The target is an invasion associated locus B family protein from Methyloceanibacter.

Target sequence: MRLWALTWLGLVLAATSPEADTFQSGDWKGRANFNGKGTFTDCTVLLPDPAHTTLGFVMTPEADIGMLVADSALRLKPGEQKPVLVLMEGQNPFAAIADIVAENGVLIPLKKGDPVFDAIAEGSKFRVSVREKEFALEPEGTAEALEALKACVESHRGKNRVEL

Starting minibinder sequence: NDDSDGAYYRYFEEQGVDVNEVLSQAYDALDEDEQRAFRRILTNNDEAAFRIVAFYLRLRDRYGVGSPEFKREFRRFFRRVRDEQ

This is the structural model for those sequences.
């Protein structure tokens, strides 16, 4: 399942309790997301940094994980795909195919158990290379944010806000 | 726009190649300047990336990854691809 559906969610109107759908973990800000039919689709956490590269994670009810990377230096076409490299210090690059989810943002698929994901989850510094540009990421509180993300998914799995 | 969409990665993965293992080994054979070009090529040019992976596999079959012949011939080829960019 592709995680790119987040860019097409639009505004999920009025059917959601805002307090139940948002959370925080340190500087990370999270939320539960629903589609236009009111079905729960995923949770997202973002580390806001408008002056630098924005980092985030998305988790679906099926436990698929994506890493969001956004930077104003990127000028991309949403809906396309791009090859990316994730570069851990002292390690060789990890290649993936990212979905372009915004003009300035990509969604990189990751899997639980991949060494690159495990290192990121433990708070390692890393870089992401896309379109000849490299972006350095030194997040704090990643492990806690991912636990909160998982808890968000578990508490919302199977919910539908529209009852008949 | 002739920007890459990752076709090289999908092609070799569908053929049963562990692309990340190939790229890791290829990267280890390169010096620091070559590694920078490698990263640029693999994220921007699927046709060049395809040629790099395909040539790596041919050399592996011919010489074996640990041989000095492999490293010498792979770097020579990689520098030609880099210089065409």
């Amino acid at each position: 399942m592709r995680l790119w559906a987040l860019t097409w969610l639009g505004l999920v109107l009025a059917a959601t309790s805002p307090e139940a759908d948002t959370f925080q973990s340190g500087d990370w800000k999270g939320r539960a997301n629903f589609n236009g039919k009111g079905t729960f689709t995923d949770c997202t956490v973002l580390l806001p940094d408008p002056a630098h590269t924005t980092l985030g994670f998305v988790m679906t009810p099926e436990a698929d994980i994506g890493m969001l990377v956004a930077d104003s230096a990127l000028r991309l076409k949403p809906g396309e795909q791009k090859p990316v490299l994730v570069l851990m210090e002292g390690q060789n690059p990890f290649a993936a195919i990212a979905d372009i989810v915004a003009e300035n943002g990509v969604l990189i698929p990751l899997k639980k158990g991949d060494p690159v994901f495990d290192a990121i989850a433990e708070g390692s510094k890393f870089r992401v290379s896309v379109r000849e540009k490299e972006f350095a990421l030194e997040p704090e509180g990643t492990a806690e944010a991912l636990e909160a993300l998982k808890a968000c998914v578990e508490s919302h799995r199977g919910k539908n806000r529209v009852e008949l | 726009n002739d920007d890459s969409d990752g076709a090289y990665y999908r092609y070799f993965e569908e053929q049963g190649v562990d692309v990340n293992e190939v790229l890791s080994q290829a990267y280890d054979a390169l010096d620091e300047d070559e590694q920078r070009a490698f990263r640029r090529i693999l994220t921007n040019n699927d046709e060049a990336a395809f040629r790099i992976v395909a040539f790596y596999l041919r050399l592996r079959d011919r010489y074996g990854v640990g041989s000095p012949e492999f490293k010498r011939e792979f770097r020579r080829f990689f520098r030609r691809v880099r210089d065409e960019q």

Every structure and every shift in binding described here comes from computation, not from measurement.

The first mutant carries G6W. Binder G6 sits in the N-terminal loop, where it grazes target P83 and I97. With G6W on the binder, predicted binding is sharply down against the parent sequence, the best design so far. The mutant cannot be placed reliably on the target, so there are no new contacts to read. Glycine has no side chain and permits unusual backbone angles, and tryptophan may be too large for the space or too restrictive for the loop.

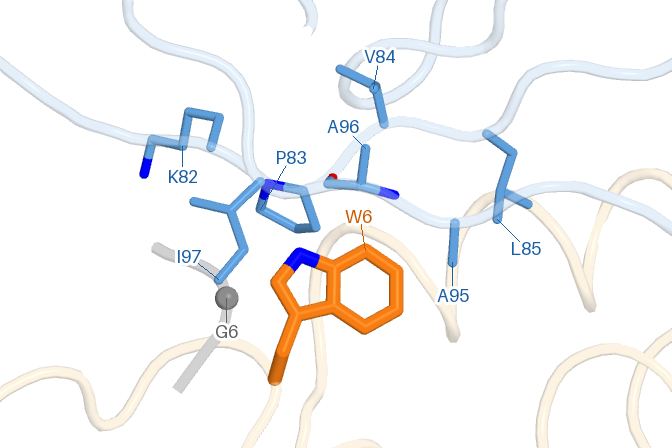
G6W near target P83, A95 and I97, with the old side chain in gray, the new one in orange and target residues in blue. Throughout, dashed lines are the polar contacts of just the one model drawn; a bond that most other predictions lack is treated as absent in the text.

Next is R39D, in helix 3. Binder R39 lies against target L85, L87 and E134, forms a salt bridge with E134, and sits near the like charge of target R127. If R39D is made, the binder is predicted to bind the target far worse. No dependable binding mode emerges. Aspartate is probably too short to cover the leucines, and it brings a negative charge toward E134.

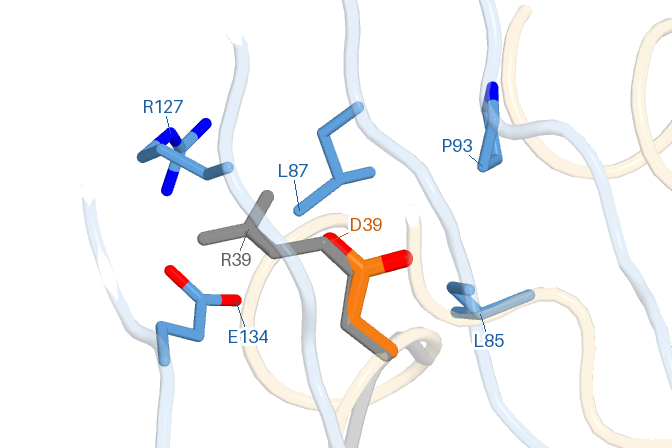
R39D overlaid on the parent's pose, with target L85, L87, R127 and E134.

G6D returns to the loop glycine that lightly meets target P83 and I97. It seems from the prediction that G6D, when placed in the parent sequence, is highly unfavorable to binding. The arrangement of the complex is again uncertain. Since a large aromatic and a small acid fare alike, the position probably depends on glycine's minimal size or backbone freedom.

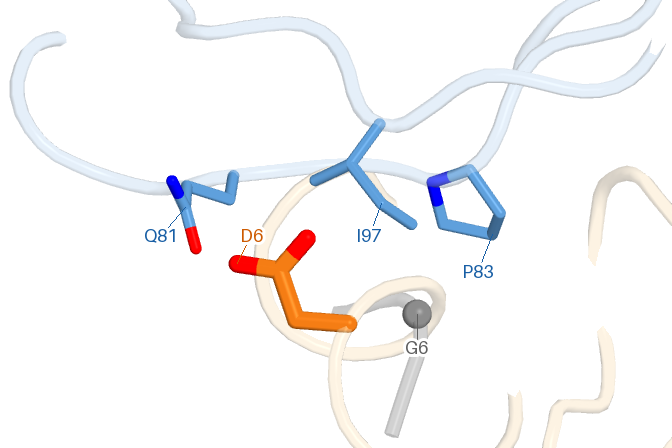
G6D overlaid on the parent's pose, beside target Q81, P83 and I97.

The next mutant pairs D5M with D46E. Binder D5, in the loop, brushes target Q81, K82, P83 and I97, while D46, in helix 4, just reaches P83. With both on the binder, computed binding is down relative to the parent sequence. M5 rests against P83, E46 has no lasting contact, and binder R39 picks up target P93. However, binder S4 loses its backbone hydrogen bond to K82 and its contact with P83, and binder T43 loses target S129. A shifted loop may be the cost, but the effects of the two substitutions cannot be separated.

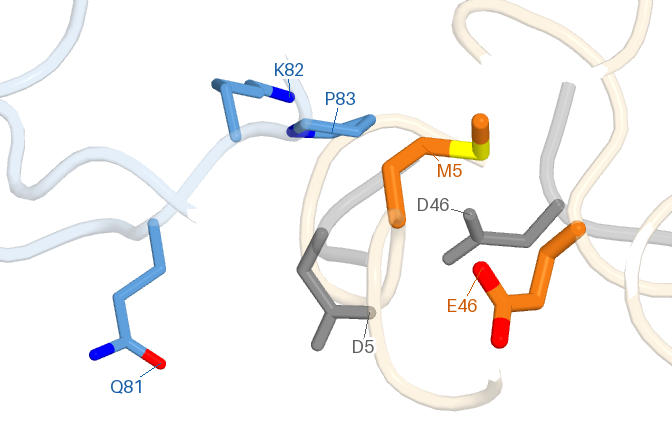
D5M and D46E with target Q81, K82 and P83.

Now take S24N with T43Y. Binder S24, in helix 2, lies against target N92 and hydrogen-bonds to it through both backbone and side chain. Binder T43, in helix 3, nestles among target strand residues V84, L85, S129 and V130. If these substitutions are made, the binder is expected to bind much worse. The model gives no trustworthy placement. A tyrosine ring could overfill the space that threonine occupies, though S24N may also disturb the bonds to N92.

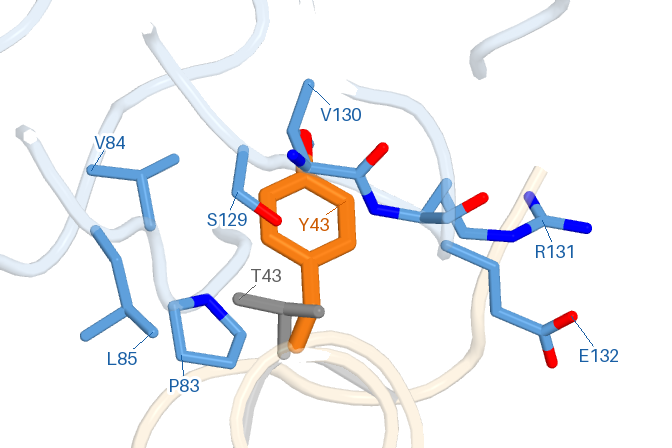
T43Y overlaid on the parent's pose, among target V84, L85, S129 and V130.

V53I adds a carbon to a helix 4 residue that has no persistent contact with the target. In the model, V53I appears favorable to binding when placed in the parent sequence. I53 also stays clear of the target, but contacts form elsewhere: binder R39 with target P93, binder L42 with target L85, and binder N44 with target R131. R39 is also no longer close to target R127. The larger side chain may adjust the binder's internal packing and so reseat helix 3. V53I is carried forward.

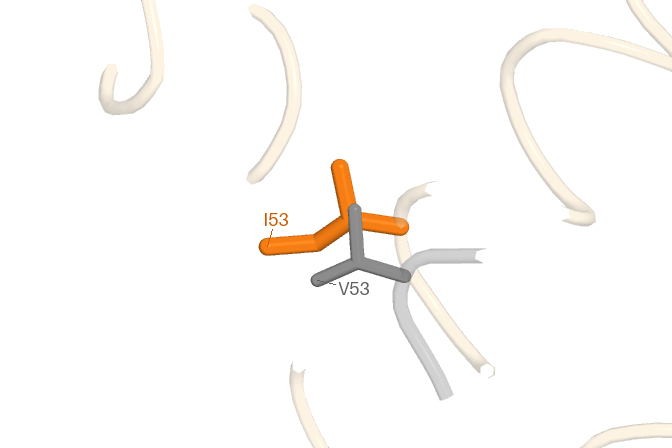
V53I, with no target residue near enough to be drawn.

Y8F removes the hydroxyl from a helix 1 tyrosine that skims target P83 and A95. With Y8F on the binder, predicted binding is down against the new parent sequence. F8 settles onto P83, while binder R39 again comes near target R127. That repulsion or the missing polar group may matter, but the contacts give no clear explanation.

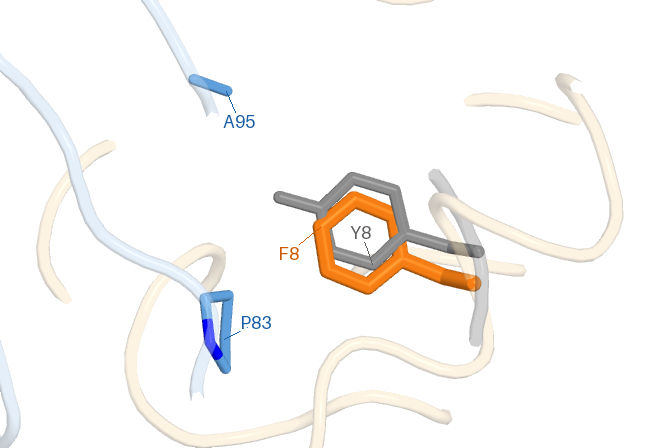
Y8F beside target P83 and A95.

S4E changes the loop serine that leans on target P83 and hydrogen-bonds through its backbone to target K82. If S4E is made, the binder is predicted to bind far worse. E4 keeps no stable contact with the target. An acid near a lysine might look attractive, but no salt bridge appears, and a small residue probably lets this loop lie closer to the target strand.

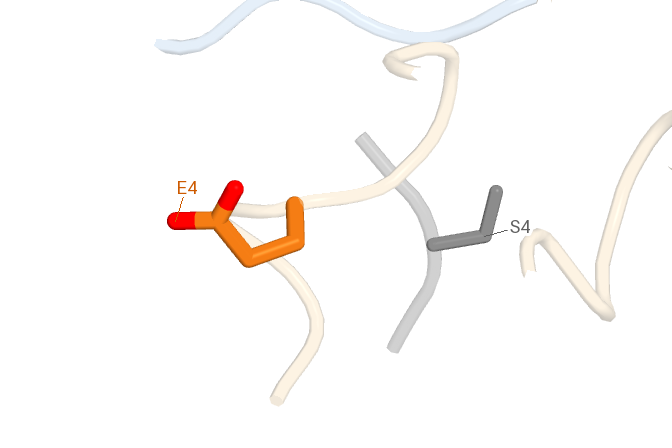
S4E with the parent overlaid on the mutant's pose, and no target residue within drawing range.

S24K and R39I come together in the next mutant. Binder S24 hydrogen-bonds to target N92, and binder R39 now covers target L85, L87 and P93 while pairing with E134. The computation suggests that this pair, placed in the parent sequence, is strongly unfavorable to binding. K24 still touches N92 but makes no hydrogen bonds to it, and I39 keeps the leucines but neither P93 nor the salt bridge. Binder L42 and N44 also let go of target L85 and R131, respectively. The lost polar interactions are a likely cause, with each substitution's share unknown.

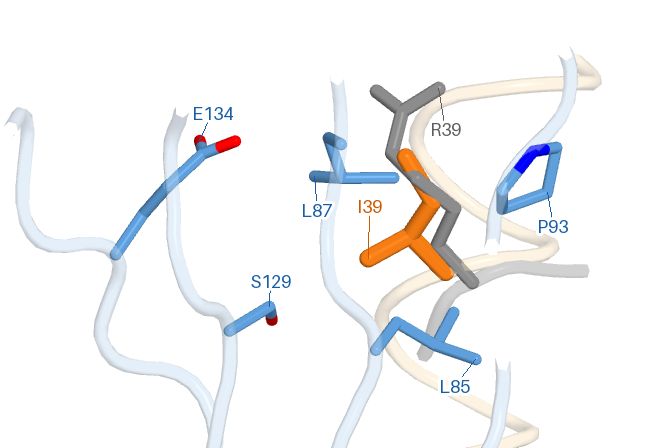
R39I with target L85, L87, P93 and E134.

Y8W puts a larger ring system where binder Y8 makes glancing contact with target P83 and A95. With Y8W on the binder, modelled binding is up against the parent sequence. W8 touches the same residues just as lightly, and binder R39 loses target P93, so the contacts do not explain the gain. Tyrosine and tryptophan both carry a hydrogen-bond donor that phenylalanine lacks, which may suit a position at the edge of the interface. Y8W joins V53I in the parent sequence.

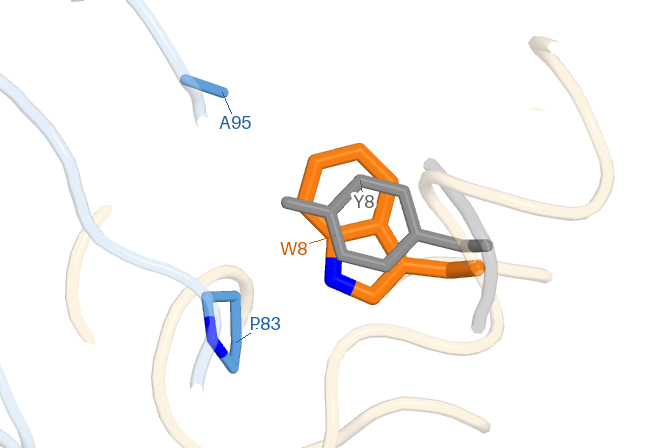
Y8W beside target P83 and A95.

Consider S4F with R39D. Binder S4 meets target K82 and P83, and binder R39 spans target L85, L87 and E134. If both are made, the binder is expected to bind the target much worse. Its position on the target cannot be assigned with confidence. R39D alone has a similar effect in the starting sequence and could account for this one, so little can be concluded about S4F.

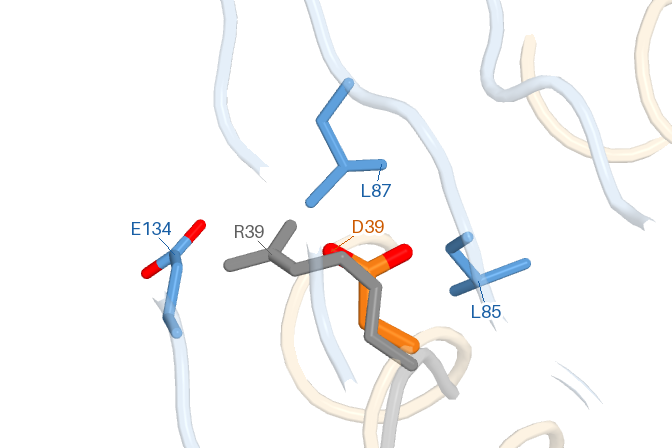
R39D with target L85, L87 and E134.

The next mutant combines W8Y with L42M. Binder W8 grazes target P83 and A95, and binder L42, in helix 3, rests against target L85. Placed in the parent sequence, the pair seems very unfavorable to predicted binding. Y8 sits against P83, while M42 leaves L85 and only brushes P83. Restoring tyrosine presumably gives back the earlier gain, and the size of the drop suggests that flexible methionine also fits less well than branched leucine.

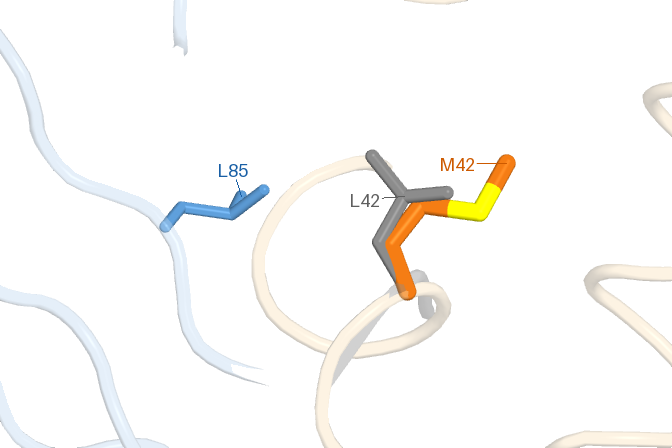
L42M beside target L85.

D5Y replaces the loop aspartate, which in this parent lightly touches target Q81, P83 and I97. With D5Y on the binder, computed binding is far down against the parent sequence. Y5 lies along target K82 and P83 and takes over the backbone hydrogen bond to K82 from binder S4. Binder D3 comes near the like charge of target E80, and binder T43 loses target V84 while gaining a hydrogen bond to the backbone of target E132. As with the mutant containing D5M, a larger, more hydrophobic residue gains local contact but may pull the loop out of its preferred position.

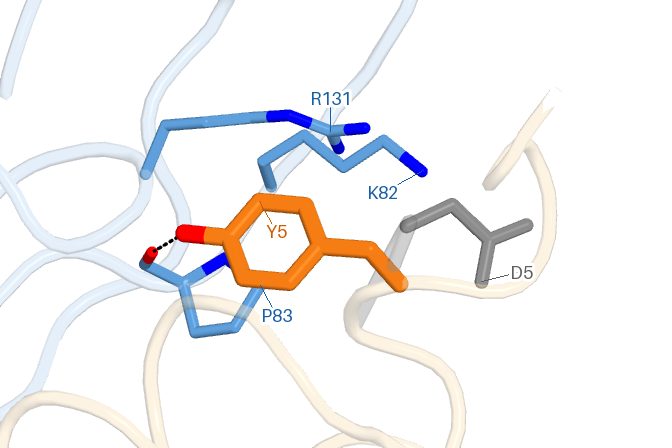
D5Y with the parent overlaid on the mutant's pose, near target K82, P83 and R131.

R39F puts an aromatic ring in place of the arginine that covers target L85 and L87 and pairs with E134. If R39F is made, the binder is predicted to bind far worse. F39 contacts both leucines and target P93, but the salt bridge is gone. In helix 2, binder S24 loses its backbone hydrogen bond to target N92, Y27 its packing against N92, and D28 its hydrogen bond to it. Taken with the aspartate and isoleucine mutants, this suggests that position 39 needs a positive charge as well as a long nonpolar stem.

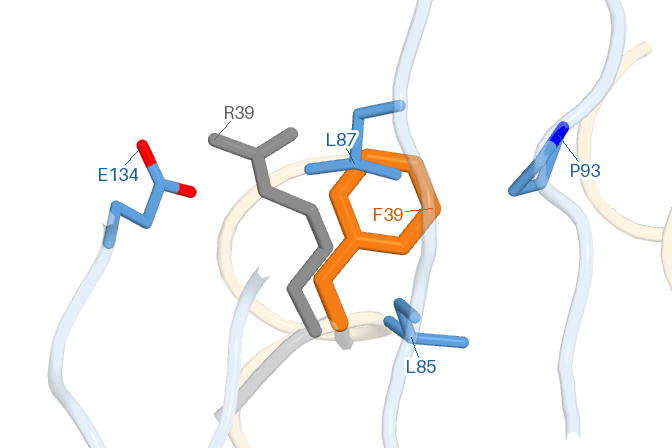
R39F with target L85, L87, P93 and E134.

A7N and F70L alter the loop and helix 5, respectively, where neither original residue is in steady contact with the target. It seems from the model that the pair, when placed in the parent sequence, is favorable to binding. Binder N7 and W8 now both sit against target P83, binder R10 reaches target I97, and binder T43 hydrogen-bonds to the backbone of target E132. L70 stays off the interface. Binder S4 gives up its backbone bond to target K82, and binder L42 its contact with target L85, so neither interaction appears indispensable. N7 may help directly and L70 through the fold, but neither is tested alone. Both are kept.

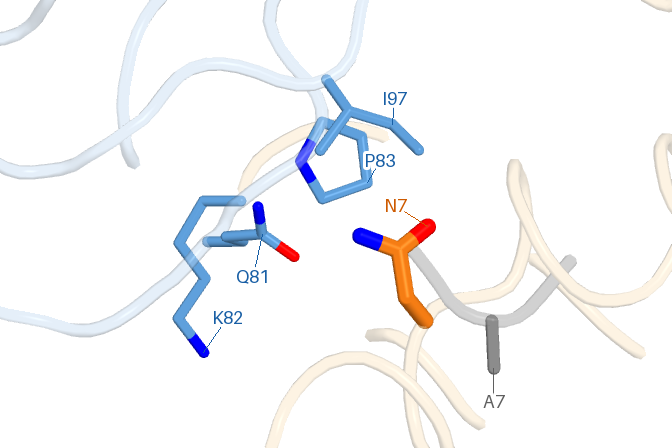
A7N near target Q81, K82, P83 and I97.

The best design overall carries A7N, Y8W, V53I and F70L, and it is predicted to bind far better than the start, with a confidently modelled interface.

Final sequence: NDDSDGNWYRYFEEQGVDVNEVLSQAYDALDEDEQRAFRRILTNNDEAAFRIIAFYLRLRDRYGVGSPELKREFRRFFRRVRDEQ

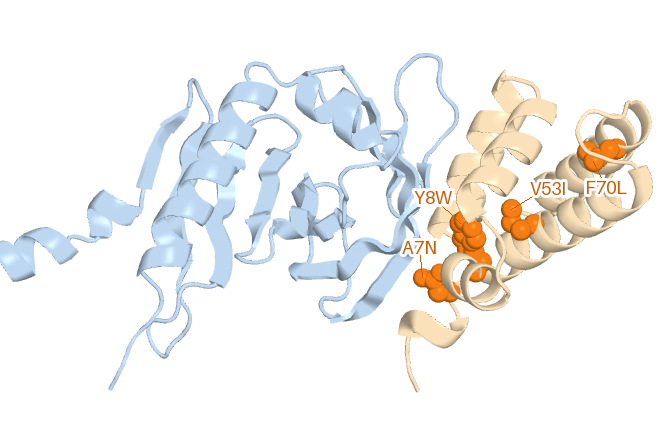
The whole final complex, with the target in pale blue, the binder in pale orange and the side chains that differ from the start as orange spheres.

The predictions favor a binder that covers the target's nonpolar strand residues and makes polar interactions around them. In helix 3, they favor arginine at 39, lying over target L85 and L87 and pairing with E134. Nearby, the compact binder T43 fits against target V84, L85 and S129 and bonds to the backbone of R131 and E132, with binder R40 and N44 also engaging that target loop. In helix 2, binder S24 and D28 hydrogen-bond to target N92, binder Y27 covers target N92 and P93, and binder N20 meets target F94 and A95. Near the N-terminus, binder N7, W8, Y9 and R10 together cover target Q81, P83 and A95 to I97. Most of these positions are never varied alone, so their roles rest on the modelled structure.

The comparisons also favor glycine at 6, serine at 4, aspartate at 5, tryptophan at 8, probably leucine at 42, and isoleucine at 53, away from the interface. They argue against bulkier side chains at binder positions 4 to 6, and against an acidic or purely hydrophobic residue at 39, even one that keeps contact with the target's leucines.